# Point mutations in a minibinder against an Oscillibacter isochorismatase family protein

The target was an isochorismatase family protein from Oscillibacter.

Target sequence: MTKPFRNTLLIVDVQKEFLTDTTRDRVPEIQKLLETGRYDYCILTYYKNTPQTPLYNRLHCYSGLDACSDSLLIHPPVGLLTVIEEKTTYALPHQDLSRLVGQCSHIDLVGFDTDACVLASAIALFDEGYDFDVLGEYCASTNGRDYHEAGMKIINRVLARQLEPECQGSGPAFTPTR

Starting binder sequence: MEVYNNIRLPEPIGEEEFKKMKKQGFKDLGVPPEFLEKFNLEVKEVEPERDPETGKIVEIKIKYVEKD

A model of the two together, with the target as the first chain:
């Protein structure tokens, strides 16, 4: 009944293969976030590129062919339960995601790239009905600030938690479309 | 999948107490038991860290792996 993990930090693909001028300044900030003590569970993913992945054979991107757990740039503090998971996809496959986060009450999502793996992971969490927030100040894109901002626009429009609207004396705001 | 739990001991311990913990398999050291069973995990590596002044163990680094 009660999920054992109250507050989880899911850190997506913060790894040396994605360290660029537009991402590097987020690494120490993500490390500080993790060290605040607000999390009782941490999940680190890293992307492993292979000739069988669409990143390789469709996009012709060759970064991360040698990626392993040593590629990770975040080091969780003592006493924090940490899982390191390799993936070959933008988001973890459904079964793998459910296995890792099924025991989590709330998930904060950070990492690289805002407009790719982070966006895909946010959609996967949304589709599975998990309680999550994307912390945009702890995200970045190897494609640059403009693509990070585009990723956050999409996330905020279609995925972000909405405040309940104020109650008004007039009828509902729903207008049927034709 | 690699799972890590690094434990700071509330009191430094000696070798006899460490041997007892090792014999008991380091159970209930801050990891929910249902987590270990759900992921089918067993202890793979255990590394004690010692205070260089006293030689007593102050921290235990545990790595878990999936059972076959």
């Amino acid at each position: 009944m009660t999920k054992p993990f109250r507050n989880t930090l899911l850190i997506v693909d913060v790894q040396k293969e994605f360290l660029t001028d537009t991402t590097r300044d987020r690494v120490p900030e993500i490390q500080k976030l993790l060290e605040t003590g607000r999390y009782d569970y941490c999940i680190l993913t890293y992307y492993k590129n292979t000739p069988q992945t669409p990143l390789y054979n469709r996009l012709h991107c060759y970064s991360g062919l040698d990626a392993c757990s040593d590629s990770l740039l975040i080091h969780p503090p003592v006493g924090l339960l940490t899982v390191i998971e390799e993936k070959t996809t933008y988001a973890l496959p459904h079964q793998d995601l459910s296995r890792l986060v099924g025991q989590c009450s709330h998930i904060d999502l950070v990492g690289f790239d805002t407009d790719a793996c982070v966006l895909a992971s946010a959609i996967a969490l949304f589709d599975e009905g998990y309680d999550f927030d994307v912390l945009g100040e702890y995200c970045a894109s190897t494609n640059g600030r403009d693509y990070h901002e585009a990723g956050m626009k999409i996330i905020n429009r279609v995925l972000a938690r909405q405040l309940e609207p104020e109650c008004q004396g007039s009828g509902p705001a729903f207008t049927p479309t034709r | 999948m690699e799972v890590y739990n690094n434990i700071r001991l509330p009191e430094p311990i000696g070798e006899e107490e460490f041997k007892k913990m090792k014999k008991q398999g380091f159970k209930d050291l801050g990891v929910p038991p249902e987590f270990l069973e759900k992921f089918n995990l067993e202890v793979k590596e255990v590394e004690p860290e010692r205070d260089p002044e006293t030689g007593k163990i102050v921290e235990i680094k545990i790595k878990y792996v999936e059972k076959d």

All structures and binding outcomes described here came from computation, not from experiment.

## 1. F35M

When F35M was applied to the starting binder, predicted binding weakened. The mutation replaced an aromatic ring in the binder's second helix with a flexible thioether side chain. Neither sequence could be placed reliably on the target, so contacts could not explain the difference. The starting binder remained the parent sequence.

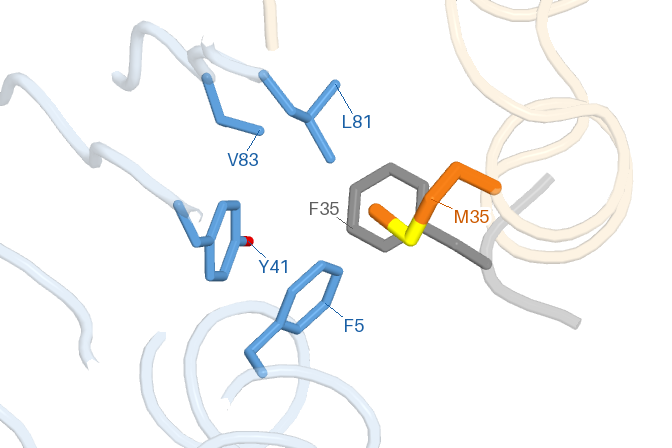
F35M near target F5, Y41, L81 and V83, with the old side chain in gray, the new one in orange and target residues in blue. These views use one predicted model apiece and draw its polar contacts as dashes; only those that persist from model to model count as bonds in the text.

## 2. K38P

Versus the parent sequence, K38P was predicted to bind about equally well. Proline removed a positive charge from the second helix and tends to disrupt helices, but with the binding mode still uncertain, the result said little about this position. The mutation was not kept.

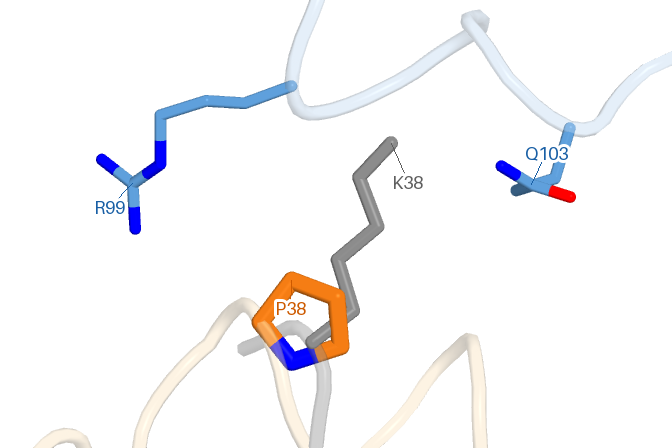
K38P with target R99 and Q103.

## 3. V31I

Bearing the V31I substitution, the binder was predicted to bind the target more strongly. The parent had no well-defined placement, whereas in this design I31, in a binder loop, packed against target L81. Isoleucine retains valine's branching and adds a carbon, which may have helped it reach this hydrophobic partner. The design became the parent sequence.

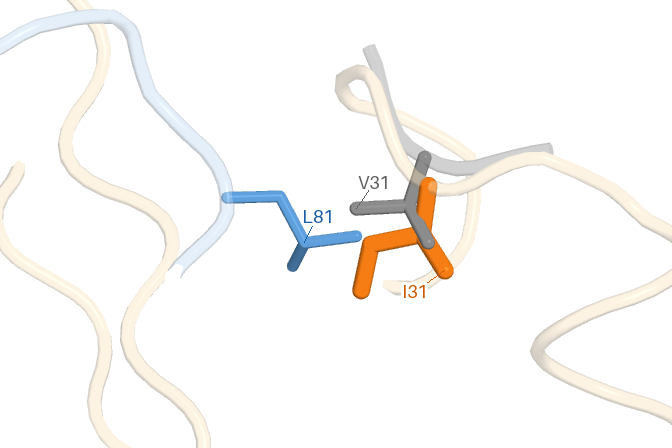
V31I with target L81.

## 4. K38Q

With K38Q applied, the modelled interaction strengthened greatly. Binder K38 had only grazed target S98, R99 and Q103. Q38 packed against target R99 and formed a hydrogen bond to its backbone, while binder V3 gained packing on target V83. A neutral amide probably suited this site because it could bond to the backbone without bringing a positive charge near the arginine. The mutation was carried forward.

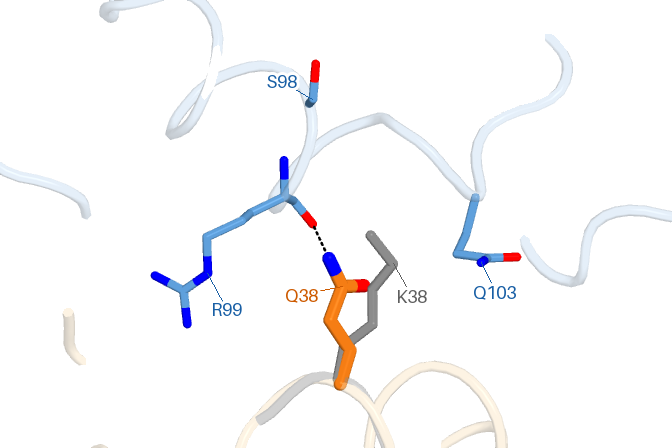
K38Q with target S98, R99 and Q103.

## 5. E2Q

Relative to the parent sequence, E2Q was predicted to bind far worse. In the binder's first strand, E2 had hydrogen-bonded to target S69 and paired backbone to backbone with target I84. Q2 preserved only the backbone bond, and binder Q38 also lost its hydrogen bond and packing with target R99. A carboxylate is a stronger acceptor than an amide of similar size, which may explain why the S69 bond required glutamate. E2 was retained.

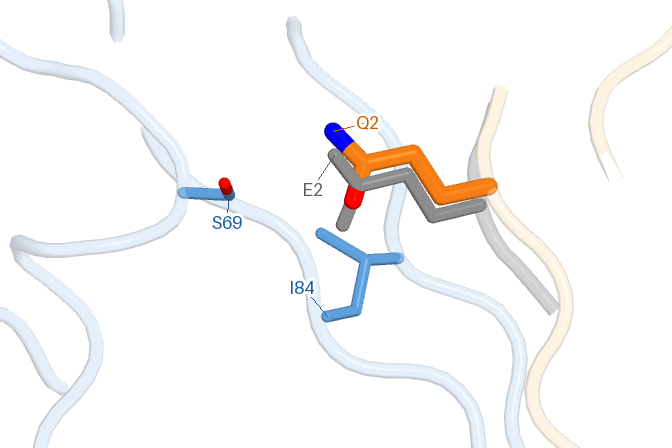
E2Q with target S69 and I84.

## 6. G14S

Carrying G14S, the binder had essentially unchanged predicted affinity. Neither glycine nor serine at this binder loop position made persistent contact with the target, so the added hydroxyl had no evident partner there. The mutation was not adopted.

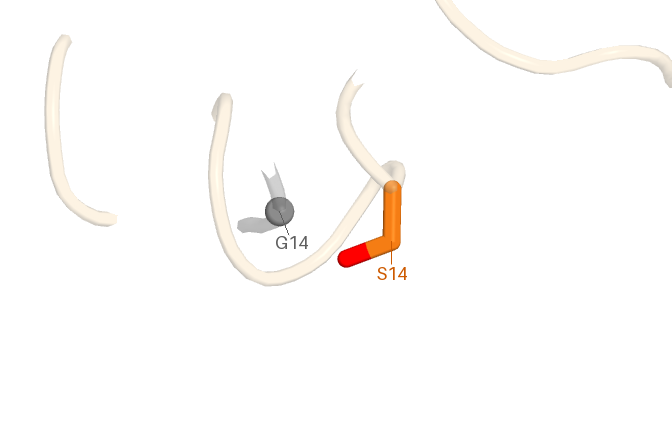
G14S, with no target residue close enough to be drawn.

## 7. K61H

When K61H was introduced, predicted binding strengthened. K61, in the binder's third strand, had no lasting target contact, and H61 only brushed target V78. However, binder N6 gained packing against that same valine. The shorter, largely neutral histidine may have let this region settle against the target loop, suggesting a mostly indirect benefit. This design became the parent sequence.

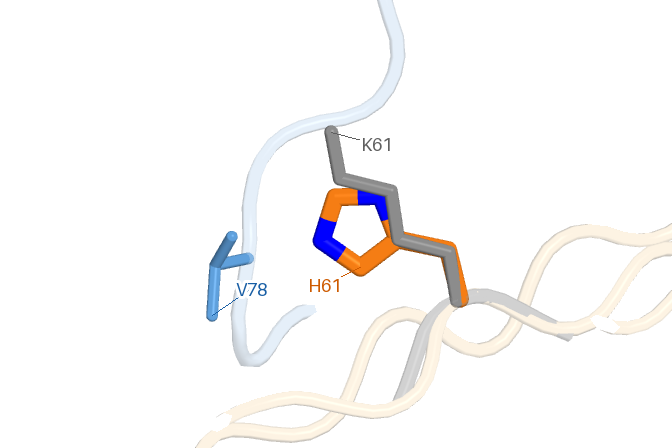
K61H with target V78.

## 8. K19E

Compared with the parent sequence, K19E was expected to bind about as well. The mutation reversed a charge in the binder's first helix, where neither residue engaged the target consistently. That separation from the interface probably explained the tolerance. The parent was unchanged.

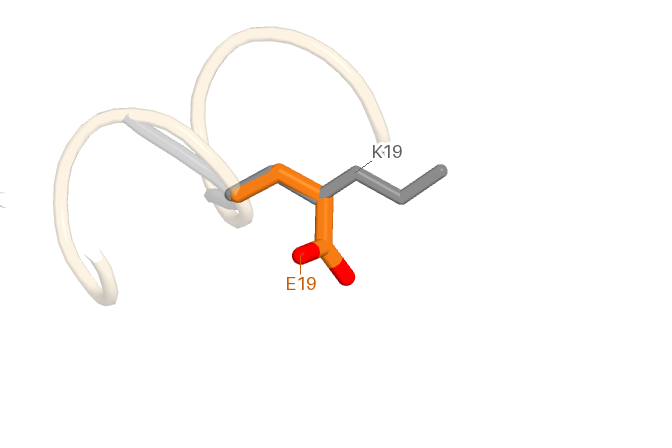
K19E, with no target residue near enough to be shown.

## 9. Y4S

With the Y4S substitution, the binder was predicted to bind much less strongly. Y4, in the first strand, had packed on target P76 and I84 while forming a backbone hydrogen bond with target T82. Serine kept the backbone bond but lost the packing. The hydrogen bonds from binder E2 to target S69 and from binder N6 to the target P76 backbone also disappeared. The aromatic ring thus appeared both to cover nonpolar surface and to steady the strand on either side. Y4 was retained.

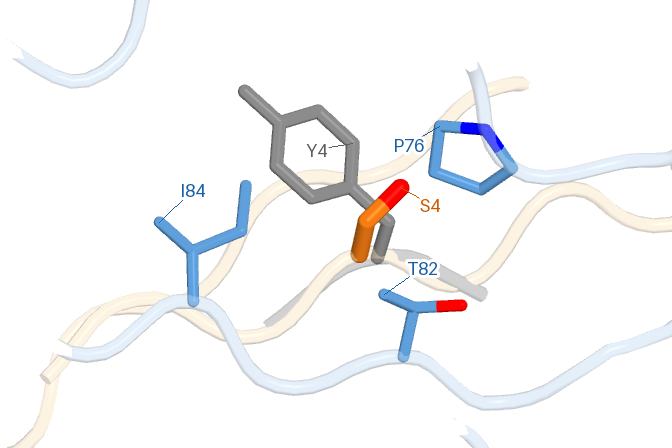
Y4S with target P76, T82 and I84.

## 10. N5V

When N5V was applied, the computed interaction weakened sharply. Both side chains at this first-strand position made only marginal contact with target L81, so direct contacts did not explain the result. The losses lay elsewhere: binder Y4 no longer packed on target P76, binder N6 lost its bond to the P76 backbone, and binder I31 came away from target L81. Asparagine may have supported a local conformation that the branched valine could not. The mutation was discarded.

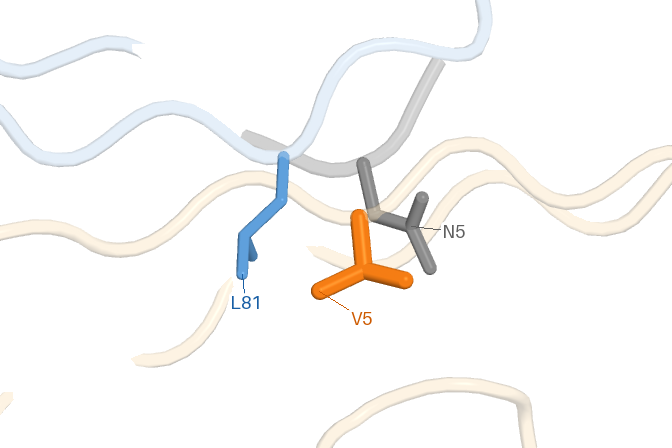
N5V with target L81.

## 11. E34Q

Versus the parent sequence, E34Q showed about the same predicted binding. Glutamate and glutamine at this position in the binder's second helix both packed against target P4. In contrast to binder position 2, the contact apparently depended on side-chain shape more than charge. E34 stayed in the parent.

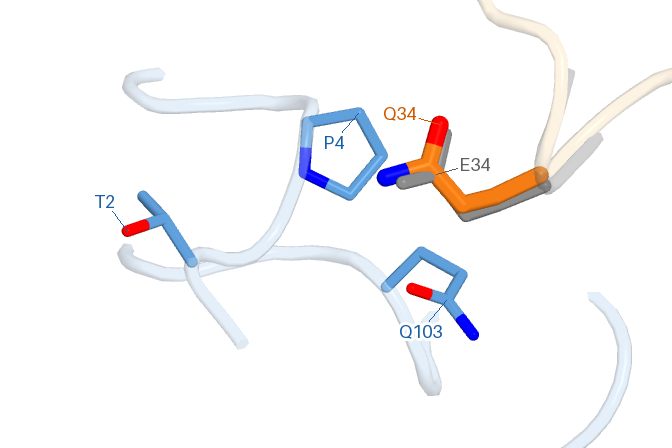
E34Q with target T2, P4 and Q103.

## 12. I7V

Bearing I7V, the binder was modelled as binding more strongly. The mutation shortened a first-strand side chain by one carbon while preserving the branching that favors strands. Both residues lay at the fringe of contact with target V78, and the contacts offered no explanation for the gain. The mutation was carried forward.

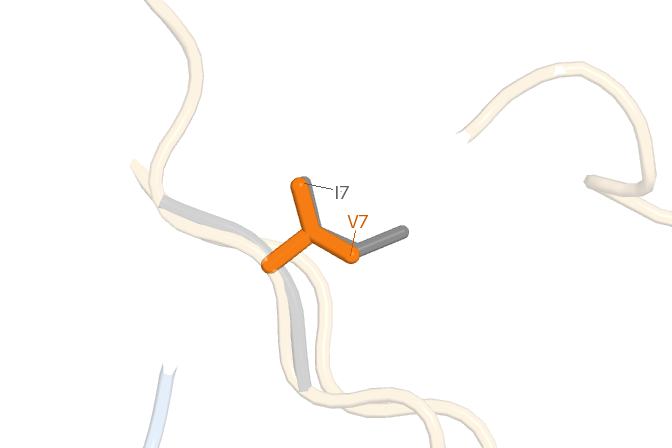
I7V, with no target residue close enough to be drawn.

## 13. F35L

Once F35L was introduced, predicted binding weakened greatly. Binder F35 had packed into a hydrophobic patch formed by target F5, Y41, L81 and V83. Leucine reached only F5 and L81. Binder E34 also lost its packing on target P4, and a gained contact between binder V3 and target V83 did not compensate. Together with the earlier F35M result, this suggested that the patch favored a broad aromatic ring over an aliphatic side chain. F35 was retained.

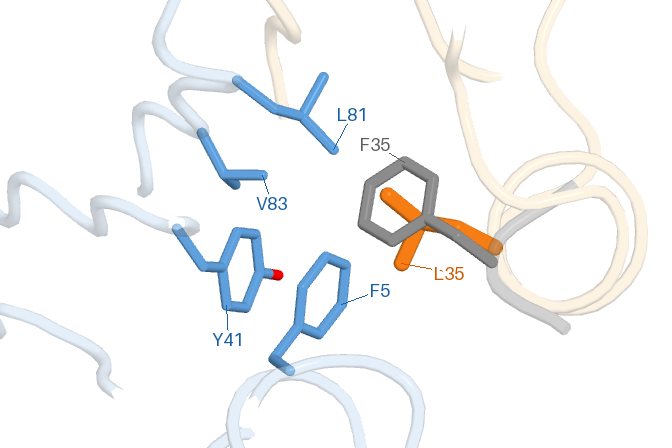
F35L with target F5, Y41, L81 and V83.

## 14. Q38L

Against the parent sequence, Q38L was predicted to bind worse. Leucine packed on target Q103 but could not reproduce the hydrogen bond from binder Q38 to the target R99 backbone. Binder V3 gained packing on target V83, while binder N5 lost the packing it had by then on target L81. Removing the charge of the original lysine therefore seemed not to be the whole benefit of glutamine, whose amide probably contributed directly. Q38 was retained.

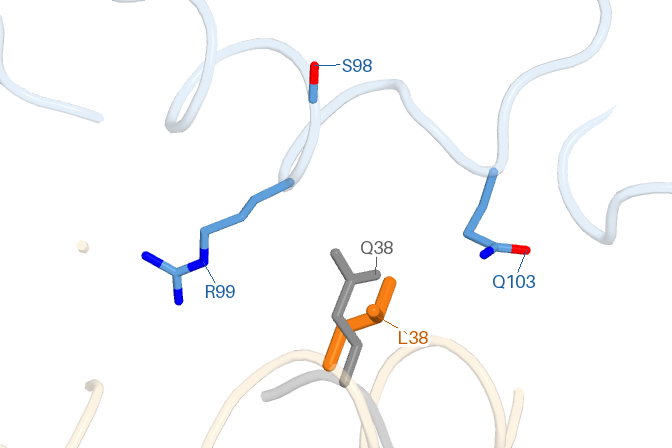
Q38L with target S98, R99 and Q103.

## 15. E59R

Carrying E59R, the binder was predicted to bind far less strongly. Both residues at this third-strand position packed on target V78, but the binder's first strand was disturbed. Y4 lost packing on target P76, N5 lost packing on target L81, and N6 lost its bond to the target P76 backbone, although binder V3 gained contact with target V83. The longer, oppositely charged side chain may have displaced that strand. The mutation was not kept.

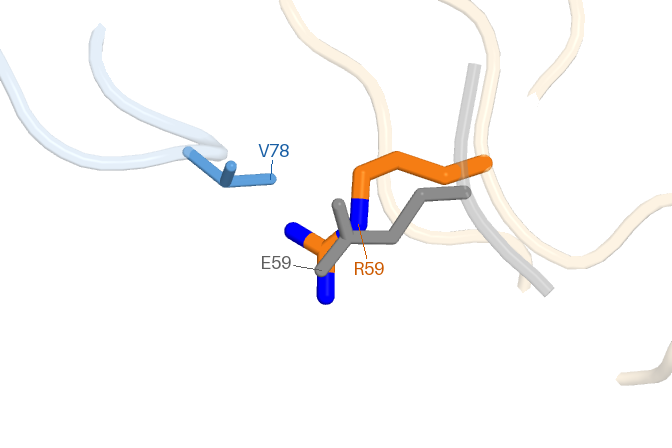
E59R with target V78.

## Final design and interface preferences

The best design combined I7V, V31I, K38Q and K61H. It had a confidently modelled interface and far better predicted binding than the starting binder.

Final binder sequence: MEVYNNVRLPEPIGEEEFKKMKKQGFKDLGIPPEFLEQFNLEVKEVEPERDPETGKIVEIHIKYVEKD

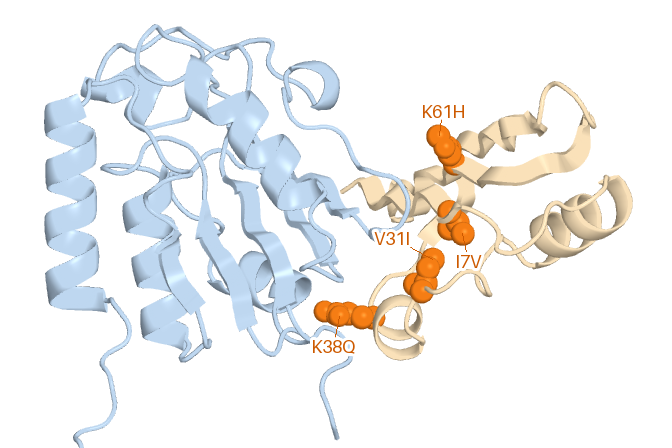
The final complex, with the target in pale blue, the binder in pale orange and side chains that differ from the start as orange spheres.

The predictions favored a binder strand that paired with the target backbone, through E2 with target I84, Y4 with target T82 and N6 with target G79. Along it, they favored a carboxylate at position 2 for target S69, a large aromatic side chain at position 4 for target P76 and I84, and asparagine at position 5. Near target V78, binder V7, E59 and H61 were preferred, probably for indirect reasons.

On the target's hydrophobic patch, the models favored phenylalanine at binder position 35, with isoleucine at position 31 against target L81. Target R99 was best served by a neutral amide at binder position 38. Binder F39 also packed on target R99 and L100, and binder E66 formed a salt bridge with R99, although neither was varied.

The predictions argued against replacing the binder's rings at positions 4 and 35, neutralizing E2, or placing valine at position 5, lysine or leucine at position 38, or arginine at position 59. They were largely indifferent to the mutations tried at positions 14, 19 and 34.